Designing a minibinder for a PilZ domain

How can a small protein grip a surface where charged, polar and oily side chains lie side by side? Covering oily groups is favorable, but covering polar ones costs them their water. That is the problem posed by the strands and loops of this site on a PilZ domain-containing protein from Acidobacteriota.

Target sequence: MSERKIRAYVDIPTHLGPDVTMNQTITNISLSGCLVITGTQLNVGSTLSLSIPVSGGKLLRLKGRVVREHRQDGYGIGFEEMPDKDRRELALLIAETDERELT

Starting binder, 90 residues: MSMAERIIRDLEEDIRALKTGNFEALLPPPDPDDEEDPDESPAERRRRALYAARYRGKALKRLAEQLGVISPEIQALLDEKFRALREAAA

Predicted starting complex, target first:
């Protein structure tokens, strides 16, 4: 059974690799993916790396695939399989954001 | 299409949705693995739509600043969008 995906609305700058010169913003994120706004033209089906800041000054590095375009400037990214450690860190990020949203 | 034109179109799309009360148009498309929340009320869905539009506007402002394409037109659209968001949230 698919686990319900909790989606957090965020304002997170990120770097999409391997091209780290581009500035992108994640505007929402879940355990399965995120939406990014970028000036870079991405190709649906291509893979990339994301560096996401998390608690403790750490960067969470994820692999993803562009699954759709959104508007003139956005893309949906589906995350690929990740180590349990990384999935746990992502879940903590989402839970912290969801708790703040309740207030 | 230039990046400035793309930003303008995105802002205009959300402003139009806000002014006409078409809040559904503010929601991002679902991810392939997303499921609808059967317990989400219409009010919760509207709030989610407003959050999506708000965070999109912040991201577009950052993008325009970083690319050096802020213009009086883009600034005016940003101001109008955030004003419309405040009014819709009231």

Every complex here is modeled, and every binding outcome is a prediction rather than a measurement. All mutations are in the binder. Each mutant is compared with the template, the best design so far, which is initially the starting binder.

What happens when D31N and D37Y in the binder's long loop accompany R48K and R56Y in helix 2? Result: The mutations are predicted to be tolerated, and the template stays. Residue 31 trades salt bridges to target Arg7 and Arg68 for hydrogen bonds to target Ser30 and Gly33. Tyr37 gives up a salt bridge to target Arg4, while Lys48 still rests on target Tyr9. Tyr56 removes a positive charge near target Arg71, so gains and losses may cancel.

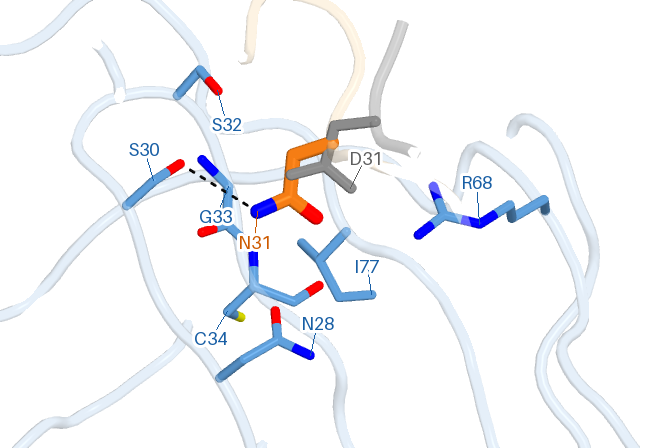
D31N near target Ser30, Gly33 and Arg68, with the old side chain gray, the new one orange and target residues blue. The close-ups each come from a single predicted structure, whose polar contacts are dashed; some don't hold up in repeat predictions, and the text doesn't count them.

How does the binder fare with R6H in helix 1 and L63Q in helix 2? Result: By the model it is far less likely to bind, and is set aside. In the template, Arg6 hydrogen-bonds to the backbone of target Gln72, and Leu63 covers target Thr38 and Gly39. Shortening the first or making the second polar could be costly, but the mutant cannot be placed reliably.

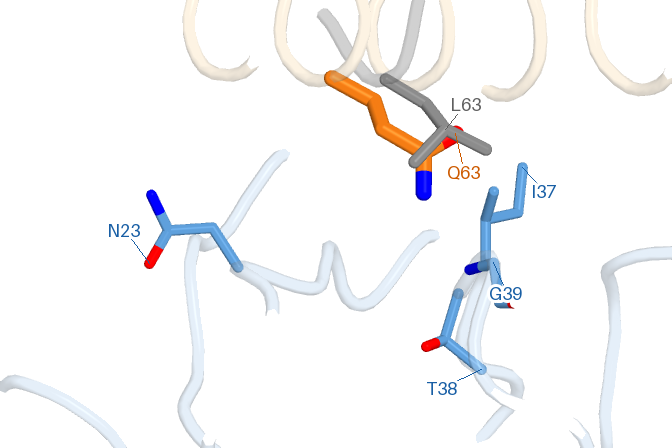
L63Q beside target Ile37, Thr38 and Gly39.

What follows from replacing two loop prolines through P29Y and P30E? Result: Predicted stability is essentially unchanged, as is the template. Tyr29 still leans on target Arg68 but loses the proline's backbone hydrogen bond there and its contact with target His70. Pro30 only grazed the target, and Glu30 finds no lasting partner.

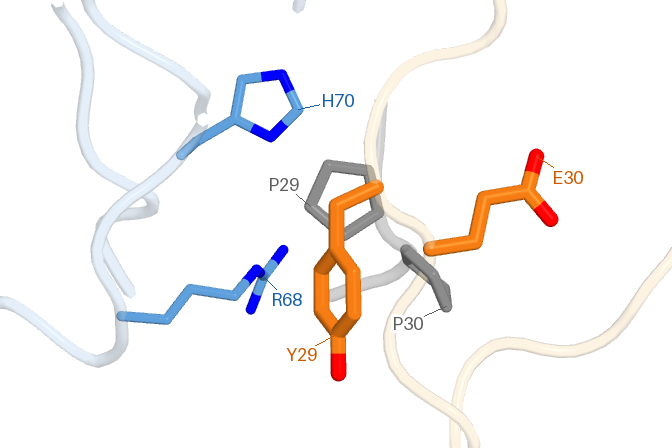
P29Y and P30E near target Arg68 and His70.

What do E13Q in helix 1 and A59N in helix 2 do together? Result: They are predicted to destabilize the complex greatly, and are dropped. Glutamine cannot keep the salt bridge from Glu13 to target Arg71, and asparagine adds polar bulk where Ala59 meets target Thr25 and Ile37. With no trustworthy structure, either could be responsible.

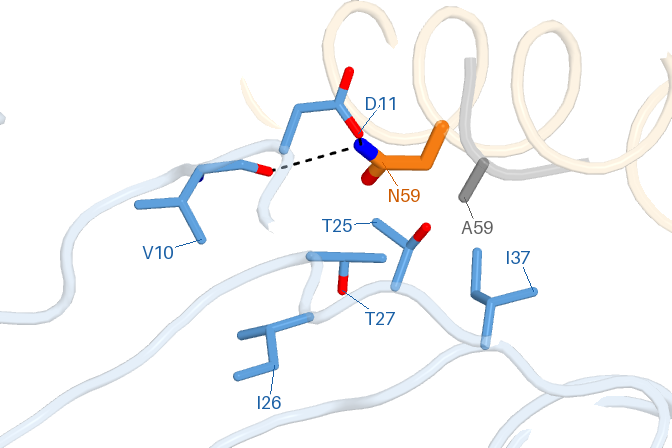
A59N among target Thr25, Thr27 and Ile37.

And if the helix 2 mutations are Y51F and A59K? Result: This pair is predicted to be severely damaging, so the template stands. Tyr51, which lies against target Tyr9 and Glu101, loses only a hydroxyl, whereas position 59 gains a long, charged chain. Crowding near target Ile37 is a plausible cause, though the binding arrangement is uncertain.

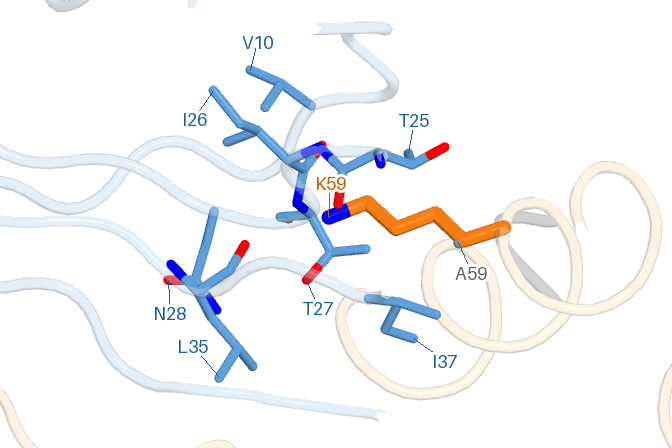
A59K laid onto the earlier design's pose, near target Thr25, Leu35 and Ile37.

What is the effect of Y51L and R54L in helix 2? Result: They are predicted to stabilize the complex, and this mutant becomes the template. Leu51 keeps the contact with target Tyr9 and exchanges target Glu101 for Leu102. Arg54 had no steady partner, but Leu54 also reaches target Leu102, as does the binder's Leu50. The resulting cluster of leucines probably helps by shielding oily surface from water.

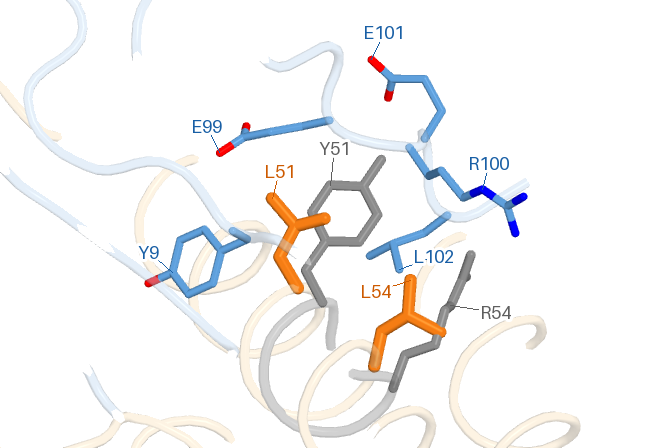
Y51L and R54L near target Tyr9, Glu101 and Leu102.

How do M1I at the amino terminus and E13S in helix 1 affect this template? Result: The model finds them neutral, and they are not adopted. Residue 1 only brushes target Gln72 in either form. Ser13 loses the salt bridge to target Arg71, which suggests that bridge is dispensable and shifts suspicion toward A59N in the earlier pairing.

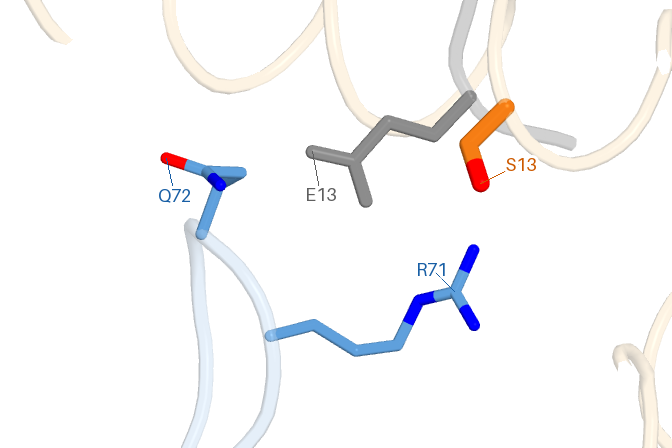
E13S near target Arg71 and Gln72.

What about D34E and D37L in the loop, L60N in helix 2 and R86F in helix 3? Result: The mutant is predicted to be less likely to bind, and is discarded. Glu34 keeps a salt bridge to target Arg7 but loses a hydrogen bond to target Ser32. Positions 37 and 86 have little contact before or after. Leu60 packed against target Asp73, whereas Asn60 hardly reaches it, and the binder's Leu50 and Ala89 leave target Leu102. Thinner packing may explain the decline.

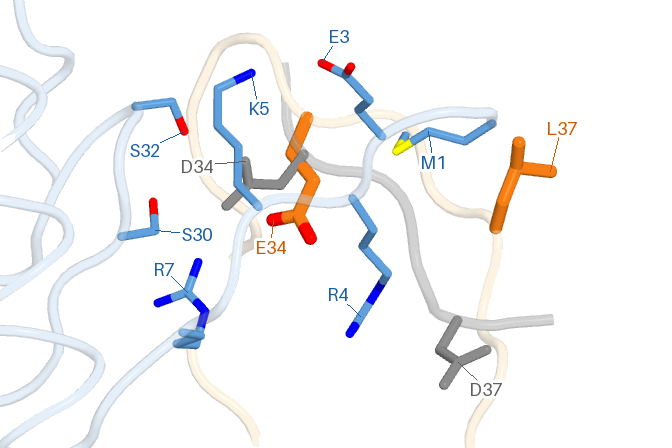
D34E and D37L near target Arg4, Arg7 and Ser32.

What comes of combining R9V, P29K, D37E and L60F? Result: Together they are predicted to be highly damaging, and none is kept. Arg9 in helix 1 and Asp37 in the loop made little contact. Lysine would bring a positive charge to where Pro29 meets target Arg68 and His70, and phenylalanine may be too rigid and bulky for position 60. Both ideas are tentative, because no reliable complex emerges.

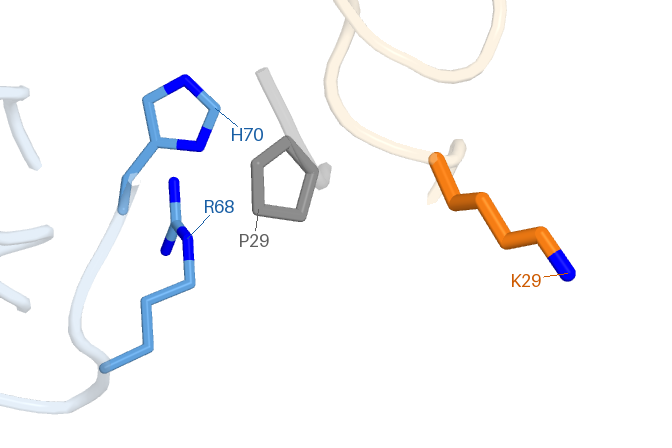
P29K laid onto the earlier design's pose, beside target Arg68 and His70.

How does the complex respond to D14K in helix 1 and Y55F in helix 2? Result: The model predicts strong destabilization, leaving the template in place. Asp14 formed a salt bridge with target Arg71, which lysine would repel. Tyr55 lay across target Tyr9, Val10 and Asp11, and phenylalanine keeps its ring. Charge reversal seems the likelier cause, but the mutations are not separated and the mutant's placement is doubtful.

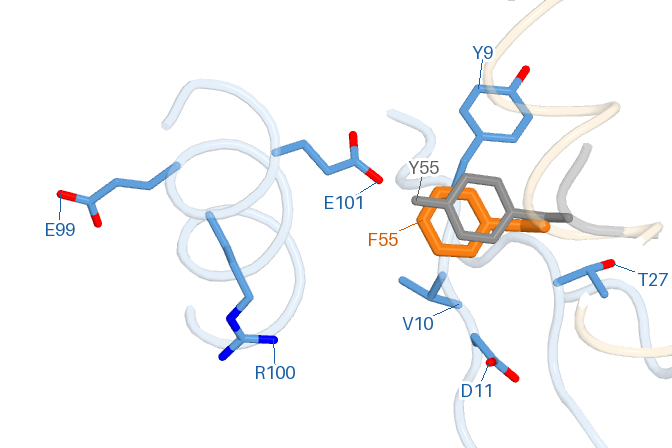
Y55F near target Tyr9, Val10 and Asp11.

What happens with L50V and Q66T in helix 2? Result: Both together are predicted to be tolerated, without replacing the template. Val50 no longer reaches target Leu102. Thr66 loses the glutamine's hydrogen bond to the backbone of target Met22 and only skims target Asn23. These contacts appear to be secondary.

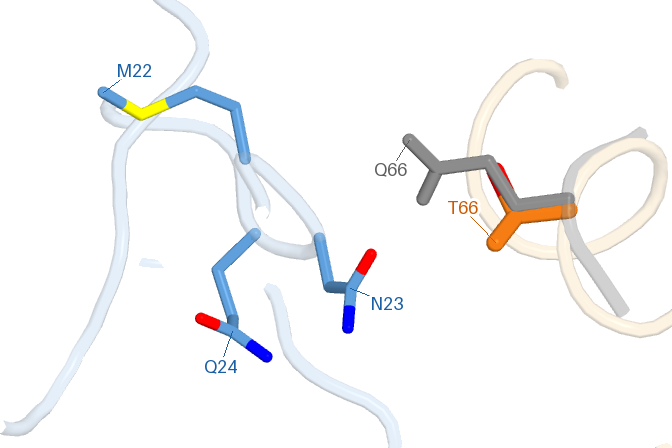
Q66T near target Met22, Asn23 and Gln24.

What if A59N is paired with Q66L? Result: By the model, binding becomes much less likely, and the pair is rejected. Leu66 loses the hydrogen bond to target Met22, as the tolerated Thr66 did. Asn59 gains hydrogen bonds to target Val10, Thr25 and Thr27, but loses the alanine's contact with target Ile37, while the binder's Arg62 loses its bond to target Thr25. The new bonds may not repay the cost of burying an amide.

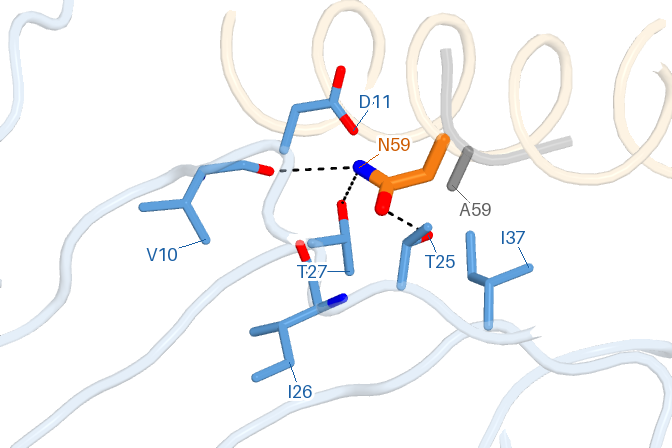
A59N among target Val10, Thr25, Thr27 and Ile37.

What do D31N in the loop and A89V near the carboxyl terminus change? Result: Predicted stability stays level, and the template is retained. Asn31 again gives up the salt bridges to target Arg7 and Arg68, suggesting they contribute little overall. Val89 touches target Leu102 just as alanine did.

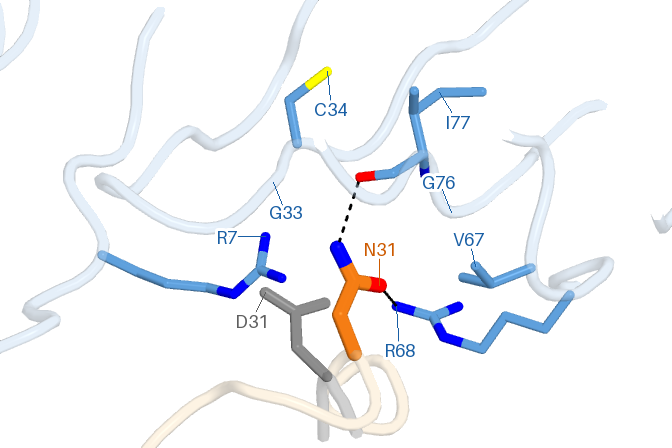
D31N near target Arg7, Gly33 and Arg68.

How do K58Y in helix 2 and A89L compare with the template? Result: They are predicted to destabilize the complex, and are not carried forward. Tyr58 removes a positive charge near target Arg100 but finds no steady partner. Leu89 loses the alanine's contact with target Leu102, as does the binder's Leu50. Similar losses were tolerated with L50V, so the contacts do not fully explain this result.

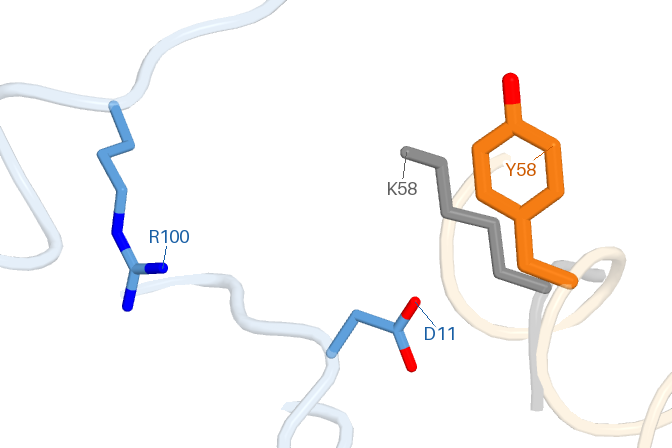
K58Y near target Asp11 and Arg100.

What is the outcome of E13F in helix 1 with Y55M in helix 2? Result: The pair is predicted to be advantageous and becomes the template. Phe13 gives up the salt bridge but still packs against target Arg71, whose flat, charged group can suit an aromatic ring. Met55 covers target Tyr9, Val10 and Asp11 as tyrosine did, perhaps fitting more easily because it is flexible. Neither mutation can be credited alone.

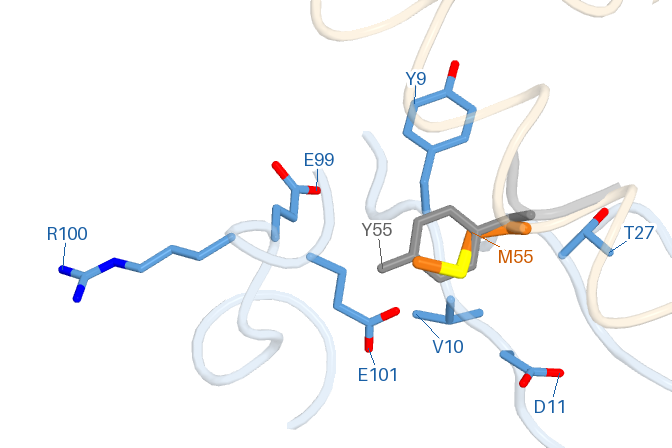
Y55M near target Tyr9, Val10, Asp11 and Thr27.

What results from D31G, D33G and D34E in the loop, together with L60M? Result: This mutant is predicted to be more likely to bind, and takes over as the template. Residues 31 and 34 lose their salt bridges to target Arg7, and residue 33 loses a faint contact with target Ser32. In exchange, Glu34 hydrogen-bonds to target Ser30 and Ser32, and the backbone of the binder's Pro32 bonds to target Ser32. Met60 keeps the contact with target Ile37 but leaves target Asp73. The glycines may let the loop settle differently, although no single mutation is isolated.

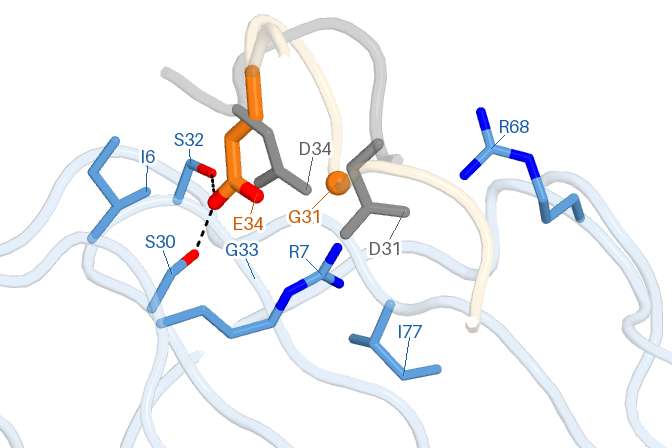
D34E and D31G near target Arg7, Ser30 and Ser32.

That mutant is the best design overall. It carries E13F, D31G, D33G, D34E, Y51L, R54L, Y55M and L60M, and is predicted to be far more likely to bind than the starting binder, with a confidently modeled interface.

Final binder: MSMAERIIRDLEFDIRALKTGNFEALLPPPGPGEEEDPDESPAERRRRALLAALMRGKAMKRLAEQLGVISPEIQALLDEKFRALREAAA

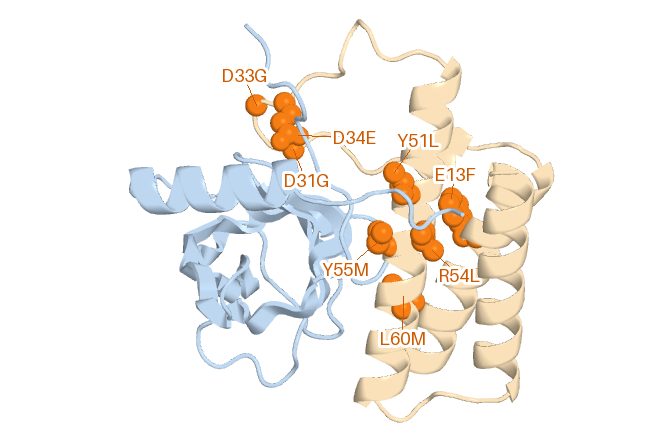
The whole final complex, with the target pale blue, the binder pale orange and side chains that differ from the start as orange spheres.

What, then, does this target want? The predictions favor a nonpolar face on the binder's helix 2: leucines at 51 and 54 against target Leu102, methionine at 55 across target Tyr9 to Asp11, and a small alanine at 59 beside methionine at 60 on target Ile37. At its edge, the binder's Lys58 and Arg62 pair with target Glu101 and Asp11. On helix 1, the favored design offers target Arg71 two acids, Asp10 and Asp14, and the ring of Phe13, while Arg6 pairs with target Asp73. In the loop, hydrogen bonds to target Ser30 and Ser32 can apparently stand in for salt bridges to target Arg7.

The predictions argue most consistently against larger polar or charged side chains at binder position 59, even when they add hydrogen bonds. They also counsel caution with lysine at 14 or 29, asparagine or phenylalanine at 60, and the pairs R6H with L63Q and K58Y with A89L. Because mutations always came in groups, each of these preferences remains an inference.